Designing an antibody Fv against an Oceanobacillus Fido domain-containing protein

The target was a Fido domain-containing protein from Oceanobacillus: MKQWVDNTNFRLELAKTQKEMITVICESHIEFERIHPFADGNGRIDRLMMTYLLLKNNLPPLIIKGKEKVVYTRFLANQDIKEFSGFAEEKVTKEKERIKAFENRQSNDL

The starting antibody Fv, numbered sequentially along each chain, was: VH: EVKLEESGGGLVQPGGSLKLSCAASGFTISDYIMSWVRQTPDKRLELVAATLKDGDTTYYPDSVKGRFTISRDRAKNTLYLQMSSLKSEDTAMYYCTRDGSESGDDNDYWGQGTLVTVSA VL: DIVMTQSQKFMSTSVGDRVTVTCKASQNVYGYVAWYQQKPGQSPKGLIYSASNRASGVPDRFIGSGSGTDFTLTISNVQSGDLAEYFCQQQFSFPLTFGAGTKLELK

Structure prediction before any mutation:
């Protein structure tokens, strides 16, 4: 646990872009699952850790909806970092755009 | 112009202590990951201490844990390595390093090094 | 600890040649490999970070590649100034271990 935290924090501090930060978070999520597979039976603790890392780095949470759970579970089972990080980046980017569009509408109502 | 200048190396007996200094200019040391890397006479490189930007997170390999302490002085913009209980295998050139993670500057930086010799 | 193996300690080359320095990790380090150049009497200098990204000011003839466990640094059109020792380092997991180095010599 302590080593995983130190490794994750180090790689997050090296990251220069949002894409790199998301990749680190996805890699650390896969590594955590490898060490402690499904400790809570559904990976809720692991997803909570991922949400914490995203929020700590000023990124929106990764929300995985019904149909997406099958794809997400496959990424973890196959340890497919390229697919997982691509999926995560797309979700984070869309959420940031949604938030920005909402904020622009509120500022234009002056 | 980023610049790192190490000092404080020298000849010391086994069991002795030294405090290395690294004066930084051209950047603020608390904005970067700072490290000490040593190069032994056989040219092998080893990270012996690192401190993350948060200032509270530090790392030491087992070879030096409990004997070496990395610290910062923000007022002097200086990084330190306090070494104690020195052994002959600690003989090396000690480099102060800055990572390249700050915006617009992706280069790492290394000082010229300061030599530590531990000999009876 | 993750062992980084540079299987060739010495490599002989001529100006204008293409050389490839290899580095193998004992376990998956994804793309977290850096390459350093050290000329005689000088401090190490970072060339490549994240396996394939050149640091600023590094000539295009230095090409890093690889992922997982197998990494290479290729130097095309070797110049006399490239005669140095080259080290890989994994930056995935503490301790952040270095390879033992590959010395590029003119011959």
């Amino acid at each position: 646990m302590k080593q995983w935290v130190d490794n994750t924090n180090f790689r997050l501090e090296l990251a220069k872009t949002q894409k790199e930060m998301i990749t680190v978070i996805c890699e650390s999520h896969i590594e955590f699952e490898r060490i402690h597979p499904f400790a809570d039976g559904n990976g809720r603790i692991d997803r909570l850790m991922m949400t914490y890392l995203l929020l700590k780095n000023n990124l929106p949470p990764l929300i995985i909806k019904g149909k997406e759970k099958v794809v997400y579970t496959r990424f973890l089972a196959n340890q497919d970092i390229k697919e997982f990080s691509g999926f995560a980046e797309e979700k984070v980017t869309k959420e940031k755009e949604r938030i920005k569009a909402f904020e622009n509408r509120q500022s234009n109502d002056l | 112009e980023v610049k790192l200048e190490e000092s404080g190396g020298g000849l010391v007996q086994p069991g002795g202590s030294l405090k290395l200094s690294c004066a930084a200019s051209g950047f603020t040391i608390s904005d970067y990951i700072m490290s000490w890397v040593r190069q032994t006479p056989d040219k092998r490189l080893e990270l012996v201490a690192a401190t993350l930007k948060d200032g509270d997170t530090t790392y030491y390999p087992d070879s030096v844990k409990g004997r070496f302490t990395i610290s910062r002085d923000r007022a002097k913009n200086t990084l330190y390595l306090q070494m104690s209980s020195l052994k002959s295998e600690d003989t090396a050139m000690y480099y102060c390093t800055r990572d390249g993670s700050e915006s617009g500057d992706d280069n790492d930086y290394w000082g010229q090094g300061t030599l530590v010799t531990v000999s009876a | 600890d993750i062992v980084m193996t540079q299987s060739q300690k010495f490599m002989s080359t001529s100006v204008g040649d293409r050389v490839t320095v290899t580095c193998k990790a004992s376990q998956n380090v994804y793309g977290y490999v850096a390459w350093y150049q050290q000329k005689p009497g000088q401090s190490p200098k970072g060339l490549i970070y994240s396996a394939s990204n050149r640091a600023s000011g590094v000539p295009d003839r230095f090409i890093g590649s690889g992922s997982g466990t197998d990494f290479t640094l290729t130097i095309s059109n070797v110049q006399s100034g490239d005669l140095a020792e080259y080290f890989c380092q994994q930056q995935f997991s503490f301790p952040l271990t270095f390879g033992a180095g590959t010395k590029l010599e003119l011959k």

All structures were computer models, and all binding outcomes were predicted from them rather than measured.

Round 1 changed light-chain tyrosine 30 to aspartate and tyrosine 32 to arginine, which was predicted to be very harmful to binding. Both tyrosines had rested against target Glu27, with Tyr32 also hydrogen-bonding to it and contacting target Arg11. The variant could not be placed reliably, so the starting design remained the template, the best design so far and the basis for further changes.

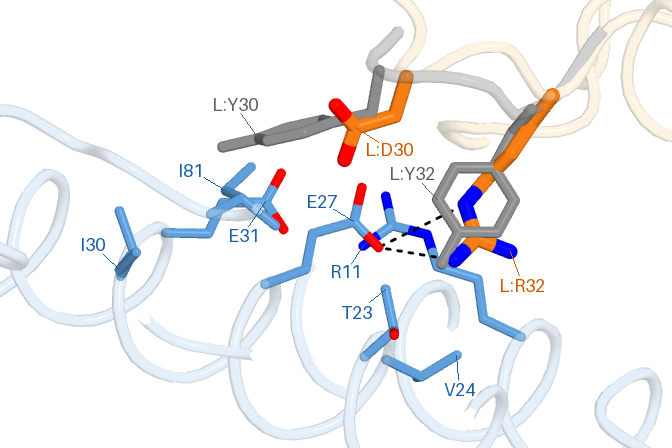
Light-chain tyrosine 30 to aspartate and tyrosine 32 to arginine near target Arg11, Glu27 and Ile81, with old side chains gray, new ones orange and target residues blue. Each close-up shows one of several predicted models, with close polar atoms joined by dashes; the text follows the consensus of the predictions, so the two can differ.

Round 2 changed heavy-chain lysine 53 to arginine and light-chain valine 33 to leucine, a predicted wash against the template. Arginine kept lysine's hydrogen bonds with target Glu13 and added a salt bridge, to no evident benefit. Neither residue at light-chain position 33 steadily touched the target. The template stayed.

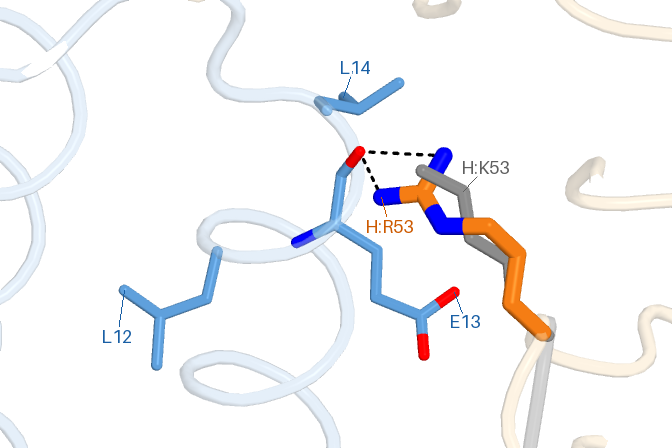
Heavy-chain lysine 53 to arginine beside target Glu13.

Round 3 changed heavy-chain aspartate 99 to histidine and glutamate 102 to leucine, and this variant was expected to bind more strongly. Position 99 exchanged contact with target Leu14 for Phe10. Where the glutamate had lacked a steady partner, leucine lay against target Leu14 and Ala15 and formed a backbone-to-backbone hydrogen bond with Leu14. Heavy-chain Asp106 also gained a salt bridge to target Lys16. Removing acidic groups beside a nonpolar patch plausibly helped, though neither change was tested alone. This became the template.

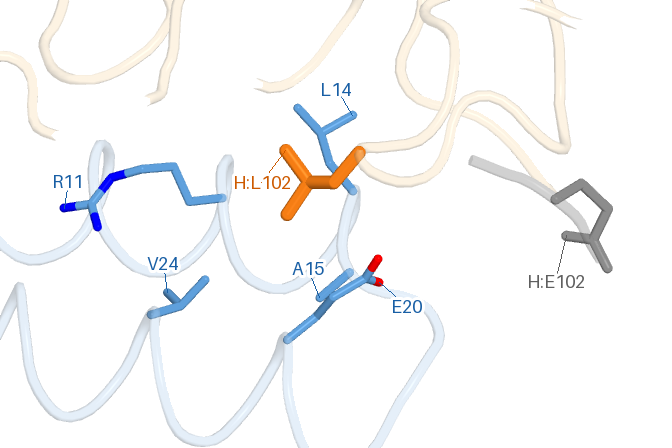
Heavy-chain glutamate 102 to leucine near target Leu14 and Ala15, with the old binder laid onto the new pose.

Round 4 changed heavy-chain serine 101 to proline and leucine 102 to phenylalanine, leaving the complex's predicted stability about unchanged. Proline met target Lys16 as serine had, while phenylalanine preserved leucine's contacts and reached target Arg11. The site apparently had room for a larger nonpolar group, but neither change was kept.

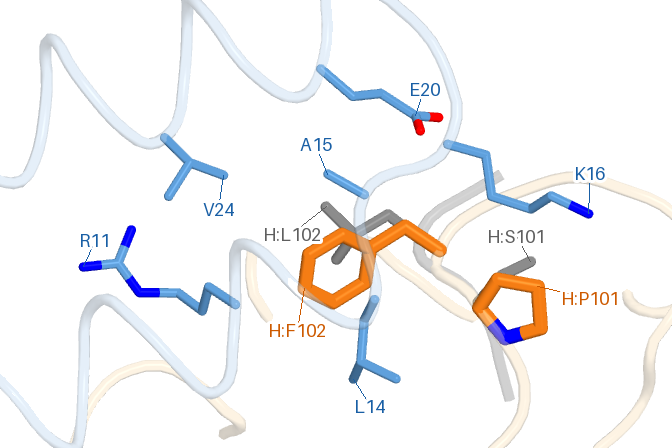
Heavy-chain serine 101 to proline and leucine 102 to phenylalanine near target Arg11, Leu14, Ala15 and Lys16.

In round 5, with heavy-chain lysine 53 to arginine and light-chain tyrosine 30 to phenylalanine, the modeled complex seemed about as tightly bound. Arginine gained a salt bridge to target Glu13 but lost the hydrogen bond to its backbone. Phenylalanine, lacking a hydroxyl, gave up tyrosine's hydrogen bond to target Glu31 and touched target Ile30 instead. These trades may have balanced, and the template stayed.

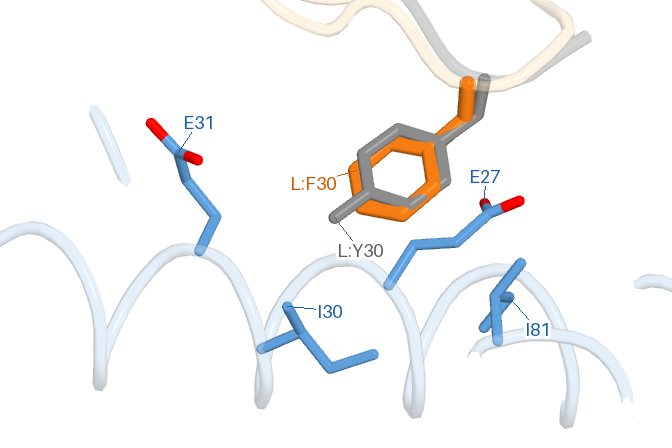
Light-chain tyrosine 30 to phenylalanine among target Glu27, Ile30, Glu31 and Ile81.

Round 6 changed light-chain asparagine 28 to aspartate and serine 93 to proline, which badly harmed predicted binding. Position 28 had no steady partner either way, but proline lost serine's hydrogen bond to target Asn7, and light-chain Tyr30 and Phe94 also lost contacts. Proline's rigid backbone may have distorted the loop. Both changes were dropped.

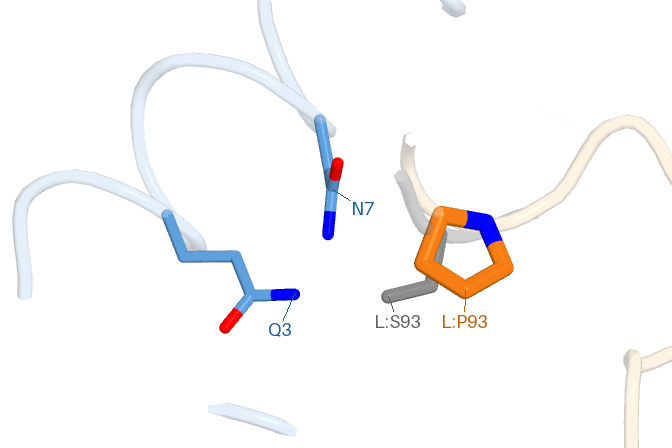
Light-chain serine 93 to proline near target Gln3 and Asn7.

Round 7 changed heavy-chain leucine 52 to valine and light-chain tyrosine 32 to lysine, a large predicted loss against the template. The leucine had contacted target Asn9, Phe10 and Glu13, and the tyrosine target Arg11 and Glu27. No trustworthy arrangement emerged to show which replacement mattered, and neither was kept.

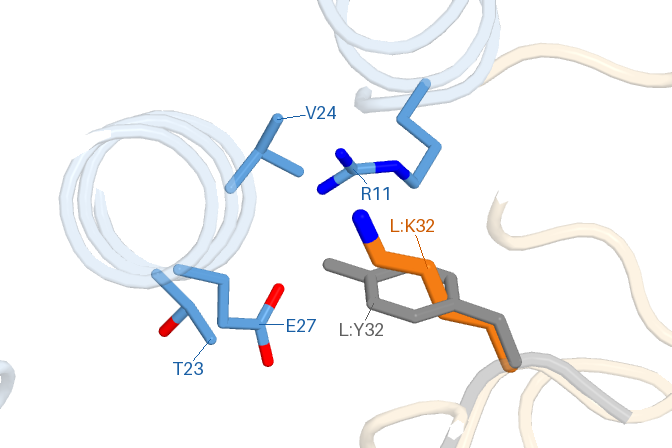
Light-chain tyrosine 32 to lysine near target Arg11 and Glu27, with the variant laid onto the template's pose.

Round 8 changed heavy-chain aspartate 106 to tryptophan, light-chain phenylalanine 92 to tyrosine and light-chain phenylalanine 94 to serine. The variant was expected to bind far less strongly and was discarded. Its placement was uncertain, but it lacked both the charge that had paired with target Lys16 and the ring that had covered target Asp6, Asn7 and Phe10. Either loss could have been costly.

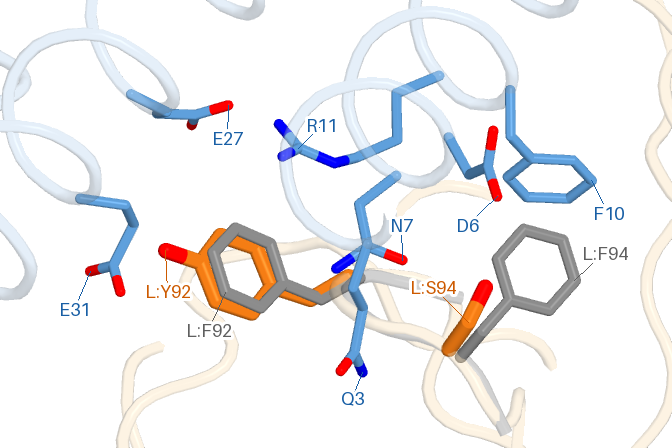
Light-chain phenylalanine 92 to tyrosine and phenylalanine 94 to serine near target Asn7, Phe10 and Arg11, with the variant laid onto the template's pose.

Round 9 changed heavy-chain serine 103 to asparagine, heavy-chain aspartate 106 to serine and light-chain tyrosine 30 to tryptophan, greatly destabilizing the modeled complex. Tryptophan touched the same residues as phenylalanine had in round 5. Target Lys16, however, lost its salt bridge and its contact with heavy-chain Ser101, making the heavy-chain changes the likelier cause. The template stayed.

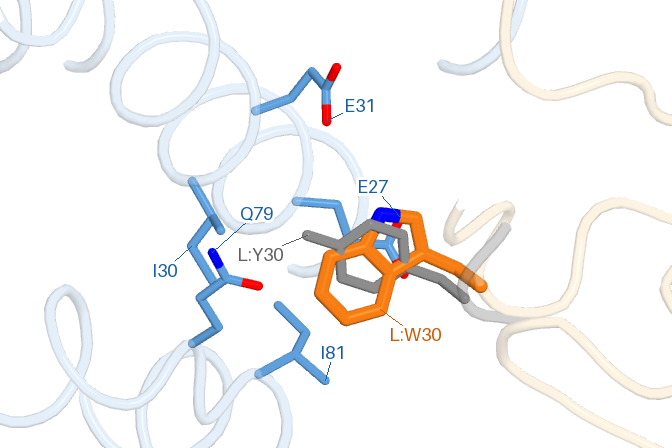
Light-chain tyrosine 30 to tryptophan near target Glu27, Ile30 and Ile81.

In round 10, with heavy-chain isoleucine 33 to leucine and serine 101 to asparagine, the modeled complex seemed much more loosely bound. Position 33 lost target Leu14, and asparagine only grazed target Lys16. The backbone hydrogen bond of heavy-chain Leu102 moved from target Leu14 to Ala15, suggesting that its loop had slipped. Neither change was kept.

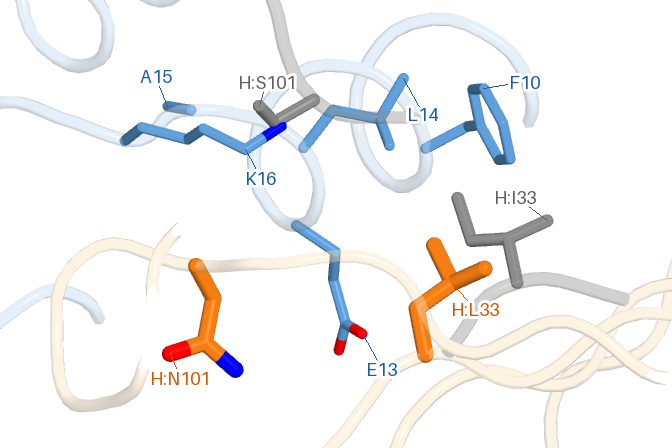
Heavy-chain isoleucine 33 to leucine and serine 101 to asparagine near target Phe10, Leu14 and Lys16.

Round 11 changed heavy-chain leucine 102 to valine and serine 103 to asparagine, which was harmful to predicted binding. Valine lost leucine's packing and backbone hydrogen bond with target Leu14, perhaps because it was too short, and asparagine lost serine's faint contacts with target Lys16 and Glu20. The template stayed.

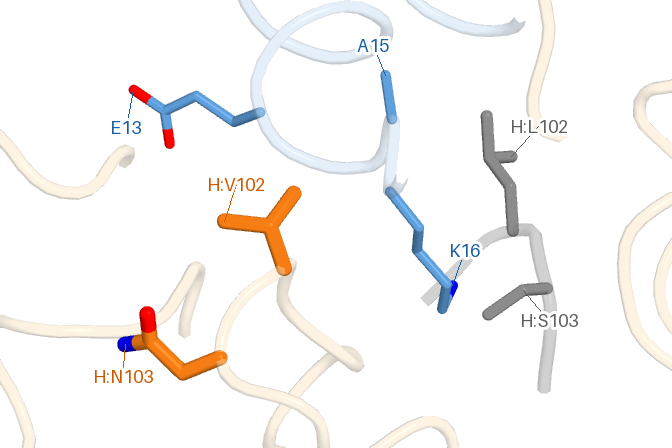
Heavy-chain leucine 102 to valine and serine 103 to asparagine near target Ala15 and Lys16, with the old binder laid onto the new pose.

Round 12 changed light-chain phenylalanine 92 to aspartate and serine 93 to glutamate, a severe predicted loss that left the template in place. The ring had lain against target Arg11 and Glu31, and serine had hydrogen-bonded to target Asn7. The variant found no dependable position, possibly because it traded aromatic packing for negative charge near target Glu31.

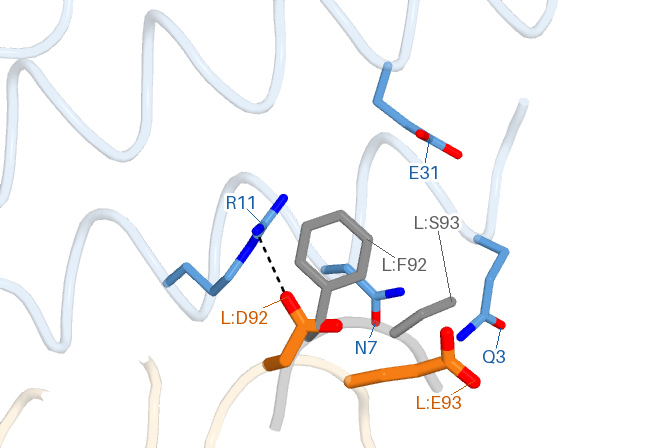
Light-chain phenylalanine 92 to aspartate and serine 93 to glutamate near target Asn7, Arg11 and Glu31.

Round 13 changed light-chain tyrosine 30 to arginine and serine 93 to asparagine, and the variant was expected to bind much less strongly. Asparagine hydrogen-bonded to target Asn7 and Arg11. Arginine, despite its complementary charge, lost tyrosine's contacts with target Glu27 and Glu31 and kept only Ile81, suggesting that this site preferred a ring. Both changes were dropped.

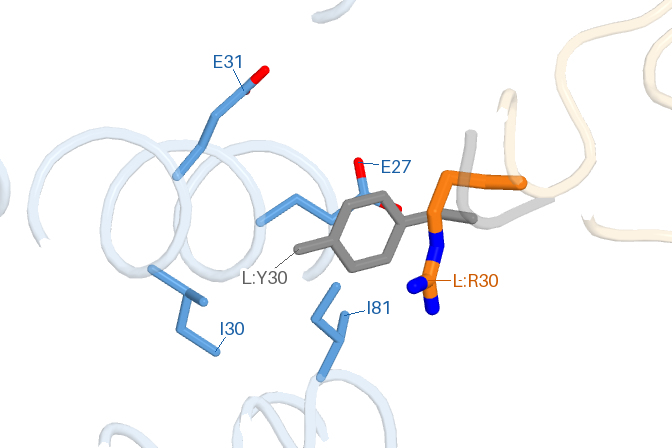
Light-chain tyrosine 30 to arginine near target Glu27, Glu31 and Ile81.

Round 14 changed light-chain glutamine 91 to arginine and phenylalanine 94 to isoleucine, leaving computed stability essentially unchanged. Arginine settled against target Leu14, which glutamine had only brushed. Isoleucine retained the backbone hydrogen bonds to target Gln3 and Asn7 and the contacts with Asp6 and Phe10, so a ring seemed dispensable here. The template stayed.

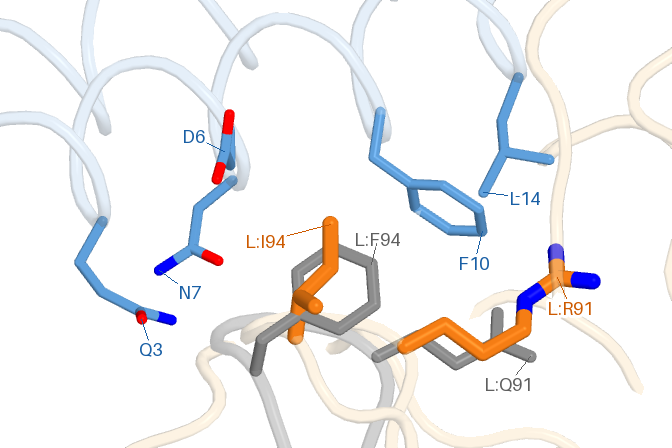
Light-chain glutamine 91 to arginine and phenylalanine 94 to isoleucine near target Asp6, Phe10 and Leu14.

In round 15, with heavy-chain isoleucine 33 to threonine and light-chain tyrosine 30 to phenylalanine, the modeled complex seemed about as tightly bound. Threonine kept target Phe10, lost Leu14 and hydrogen-bonded to Glu13, perhaps an even exchange. Phenylalanine again swapped target Glu31 for Ile30. The template stayed.

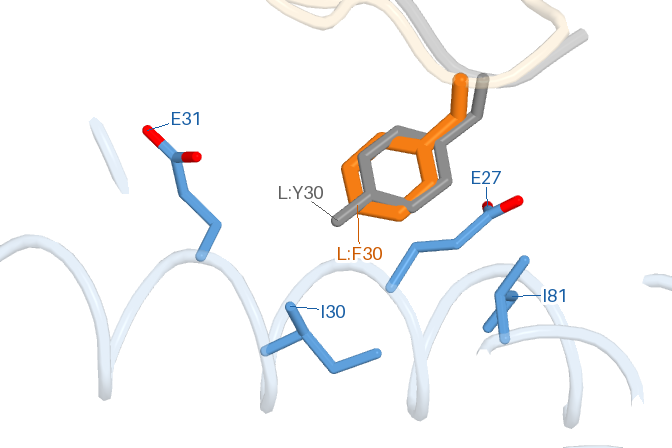
Light-chain tyrosine 30 to phenylalanine near target Glu27, Ile30, Glu31 and Ile81.

Round 16 changed heavy-chain lysine 53 to tyrosine, heavy-chain leucine 102 to isoleucine and light-chain phenylalanine 94 to threonine, which was very harmful to predicted binding. The original residues had engaged target Glu13, Leu14 and Phe10, respectively. Without a credible model of the new complex, no single change could be blamed, and all were dropped.

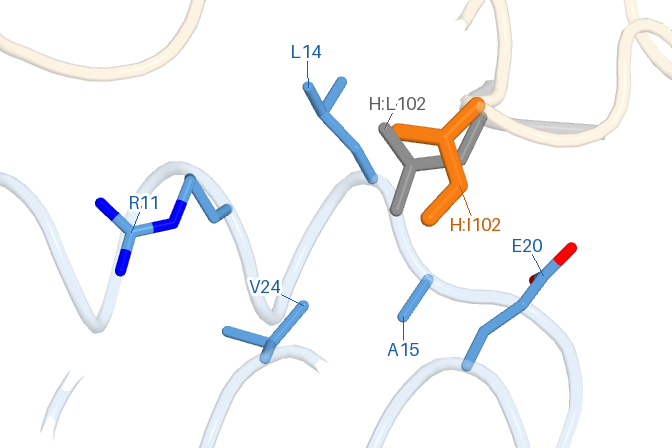
Heavy-chain leucine 102 to isoleucine near target Leu14 and Ala15.

Round 17 changed heavy-chain isoleucine 33 to valine, light-chain tyrosine 30 to phenylalanine and light-chain glutamine 91 to lysine, a predicted gain over the template. Valine kept target Phe10 and Glu13 but lost Leu14, while phenylalanine met target Glu27, Ile30 and Ile81. Lysine lay against target Phe10, which glutamine had scarcely reached. Fuller packing around that ring may have helped, though no change was isolated. All three entered the template.

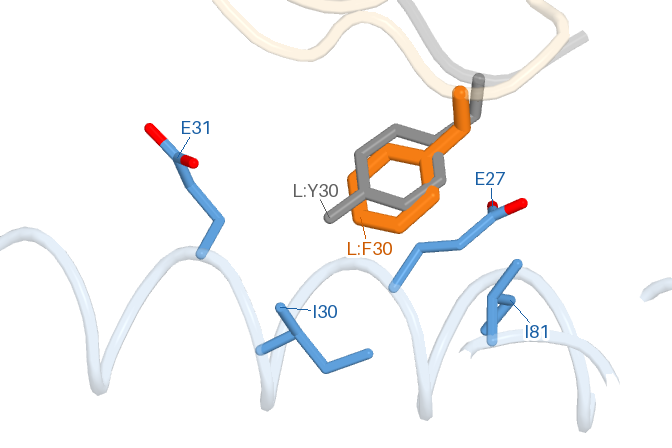
Light-chain tyrosine 30 to phenylalanine beside target Glu27, Ile30 and Ile81.

Round 18 changed heavy-chain leucine 52 to glycine, glycine 100 to leucine and aspartate 106 to histidine, strongly destabilizing the modeled complex. Without a side chain, position 52 lost its packing against target Asn9, Phe10 and Glu13. Histidine forfeited the salt bridge to target Lys16, which the new leucine only skimmed. Both losses plausibly contributed, and the template stayed.

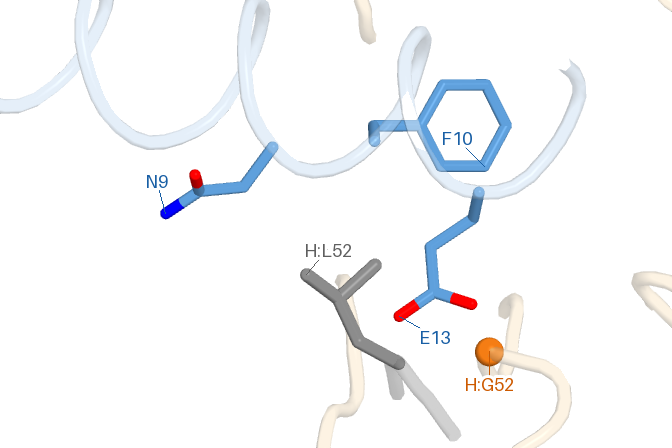
Heavy-chain leucine 52 to glycine near target Asn9, Phe10 and Glu13.

The best design came from round 17, carrying heavy-chain Val33, His99 and Leu102 with light-chain Phe30 and Lys91. It had a confidently modeled interface and was predicted to bind better than the start: VH: EVKLEESGGGLVQPGGSLKLSCAASGFTISDYVMSWVRQTPDKRLELVAATLKDGDTTYYPDSVKGRFTISRDRAKNTLYLQMSSLKSEDTAMYYCTRHGSLSGDDNDYWGQGTLVTVSA VL: DIVMTQSQKFMSTSVGDRVTVTCKASQNVFGYVAWYQQKPGQSPKGLIYSASNRASGVPDRFIGSGSGTDFTLTISNVQSGDLAEYFCQQKFSFPLTFGAGTKLELK

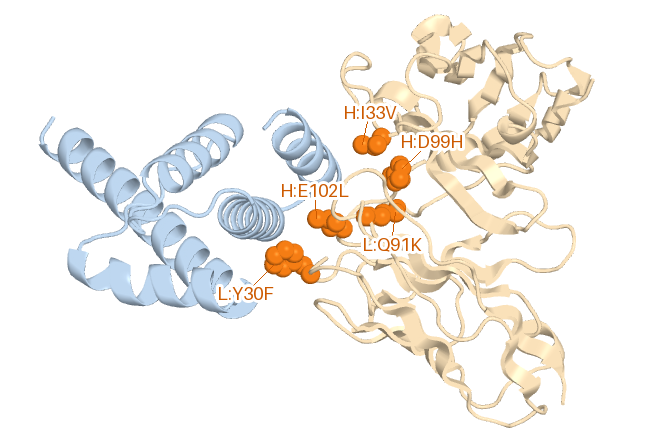
The final complex, with the target pale blue, the binder pale orange and side chains that differ from the start as orange spheres.

The predictions favored enclosing target Phe10 with heavy-chain Val33, Leu52 and His99 and light-chain Lys91, Phe94 and Leu96, with isoleucine tolerated at light-chain position 94. They favored leucine or phenylalanine at heavy-chain position 102, over target Leu14 and Ala15, and aromatic rings at light-chain positions 30, 32 and 92, along target Arg11, Glu27, Glu31 and Ile81. The favored polar anchors were heavy-chain Asp106 for target Lys16, lysine or arginine at heavy-chain position 53 for target Glu13, and light-chain Ser93 for target Asn7.

Because changes always came in groups, the cautions remained inferences. The predictions disfavored replacing those rings with charged residues, even beside an opposite charge. They also disfavored removing heavy-chain Asp106, shortening heavy-chain Leu52 or Leu102, and placing proline at light-chain position 93 or a small polar residue at light-chain position 94.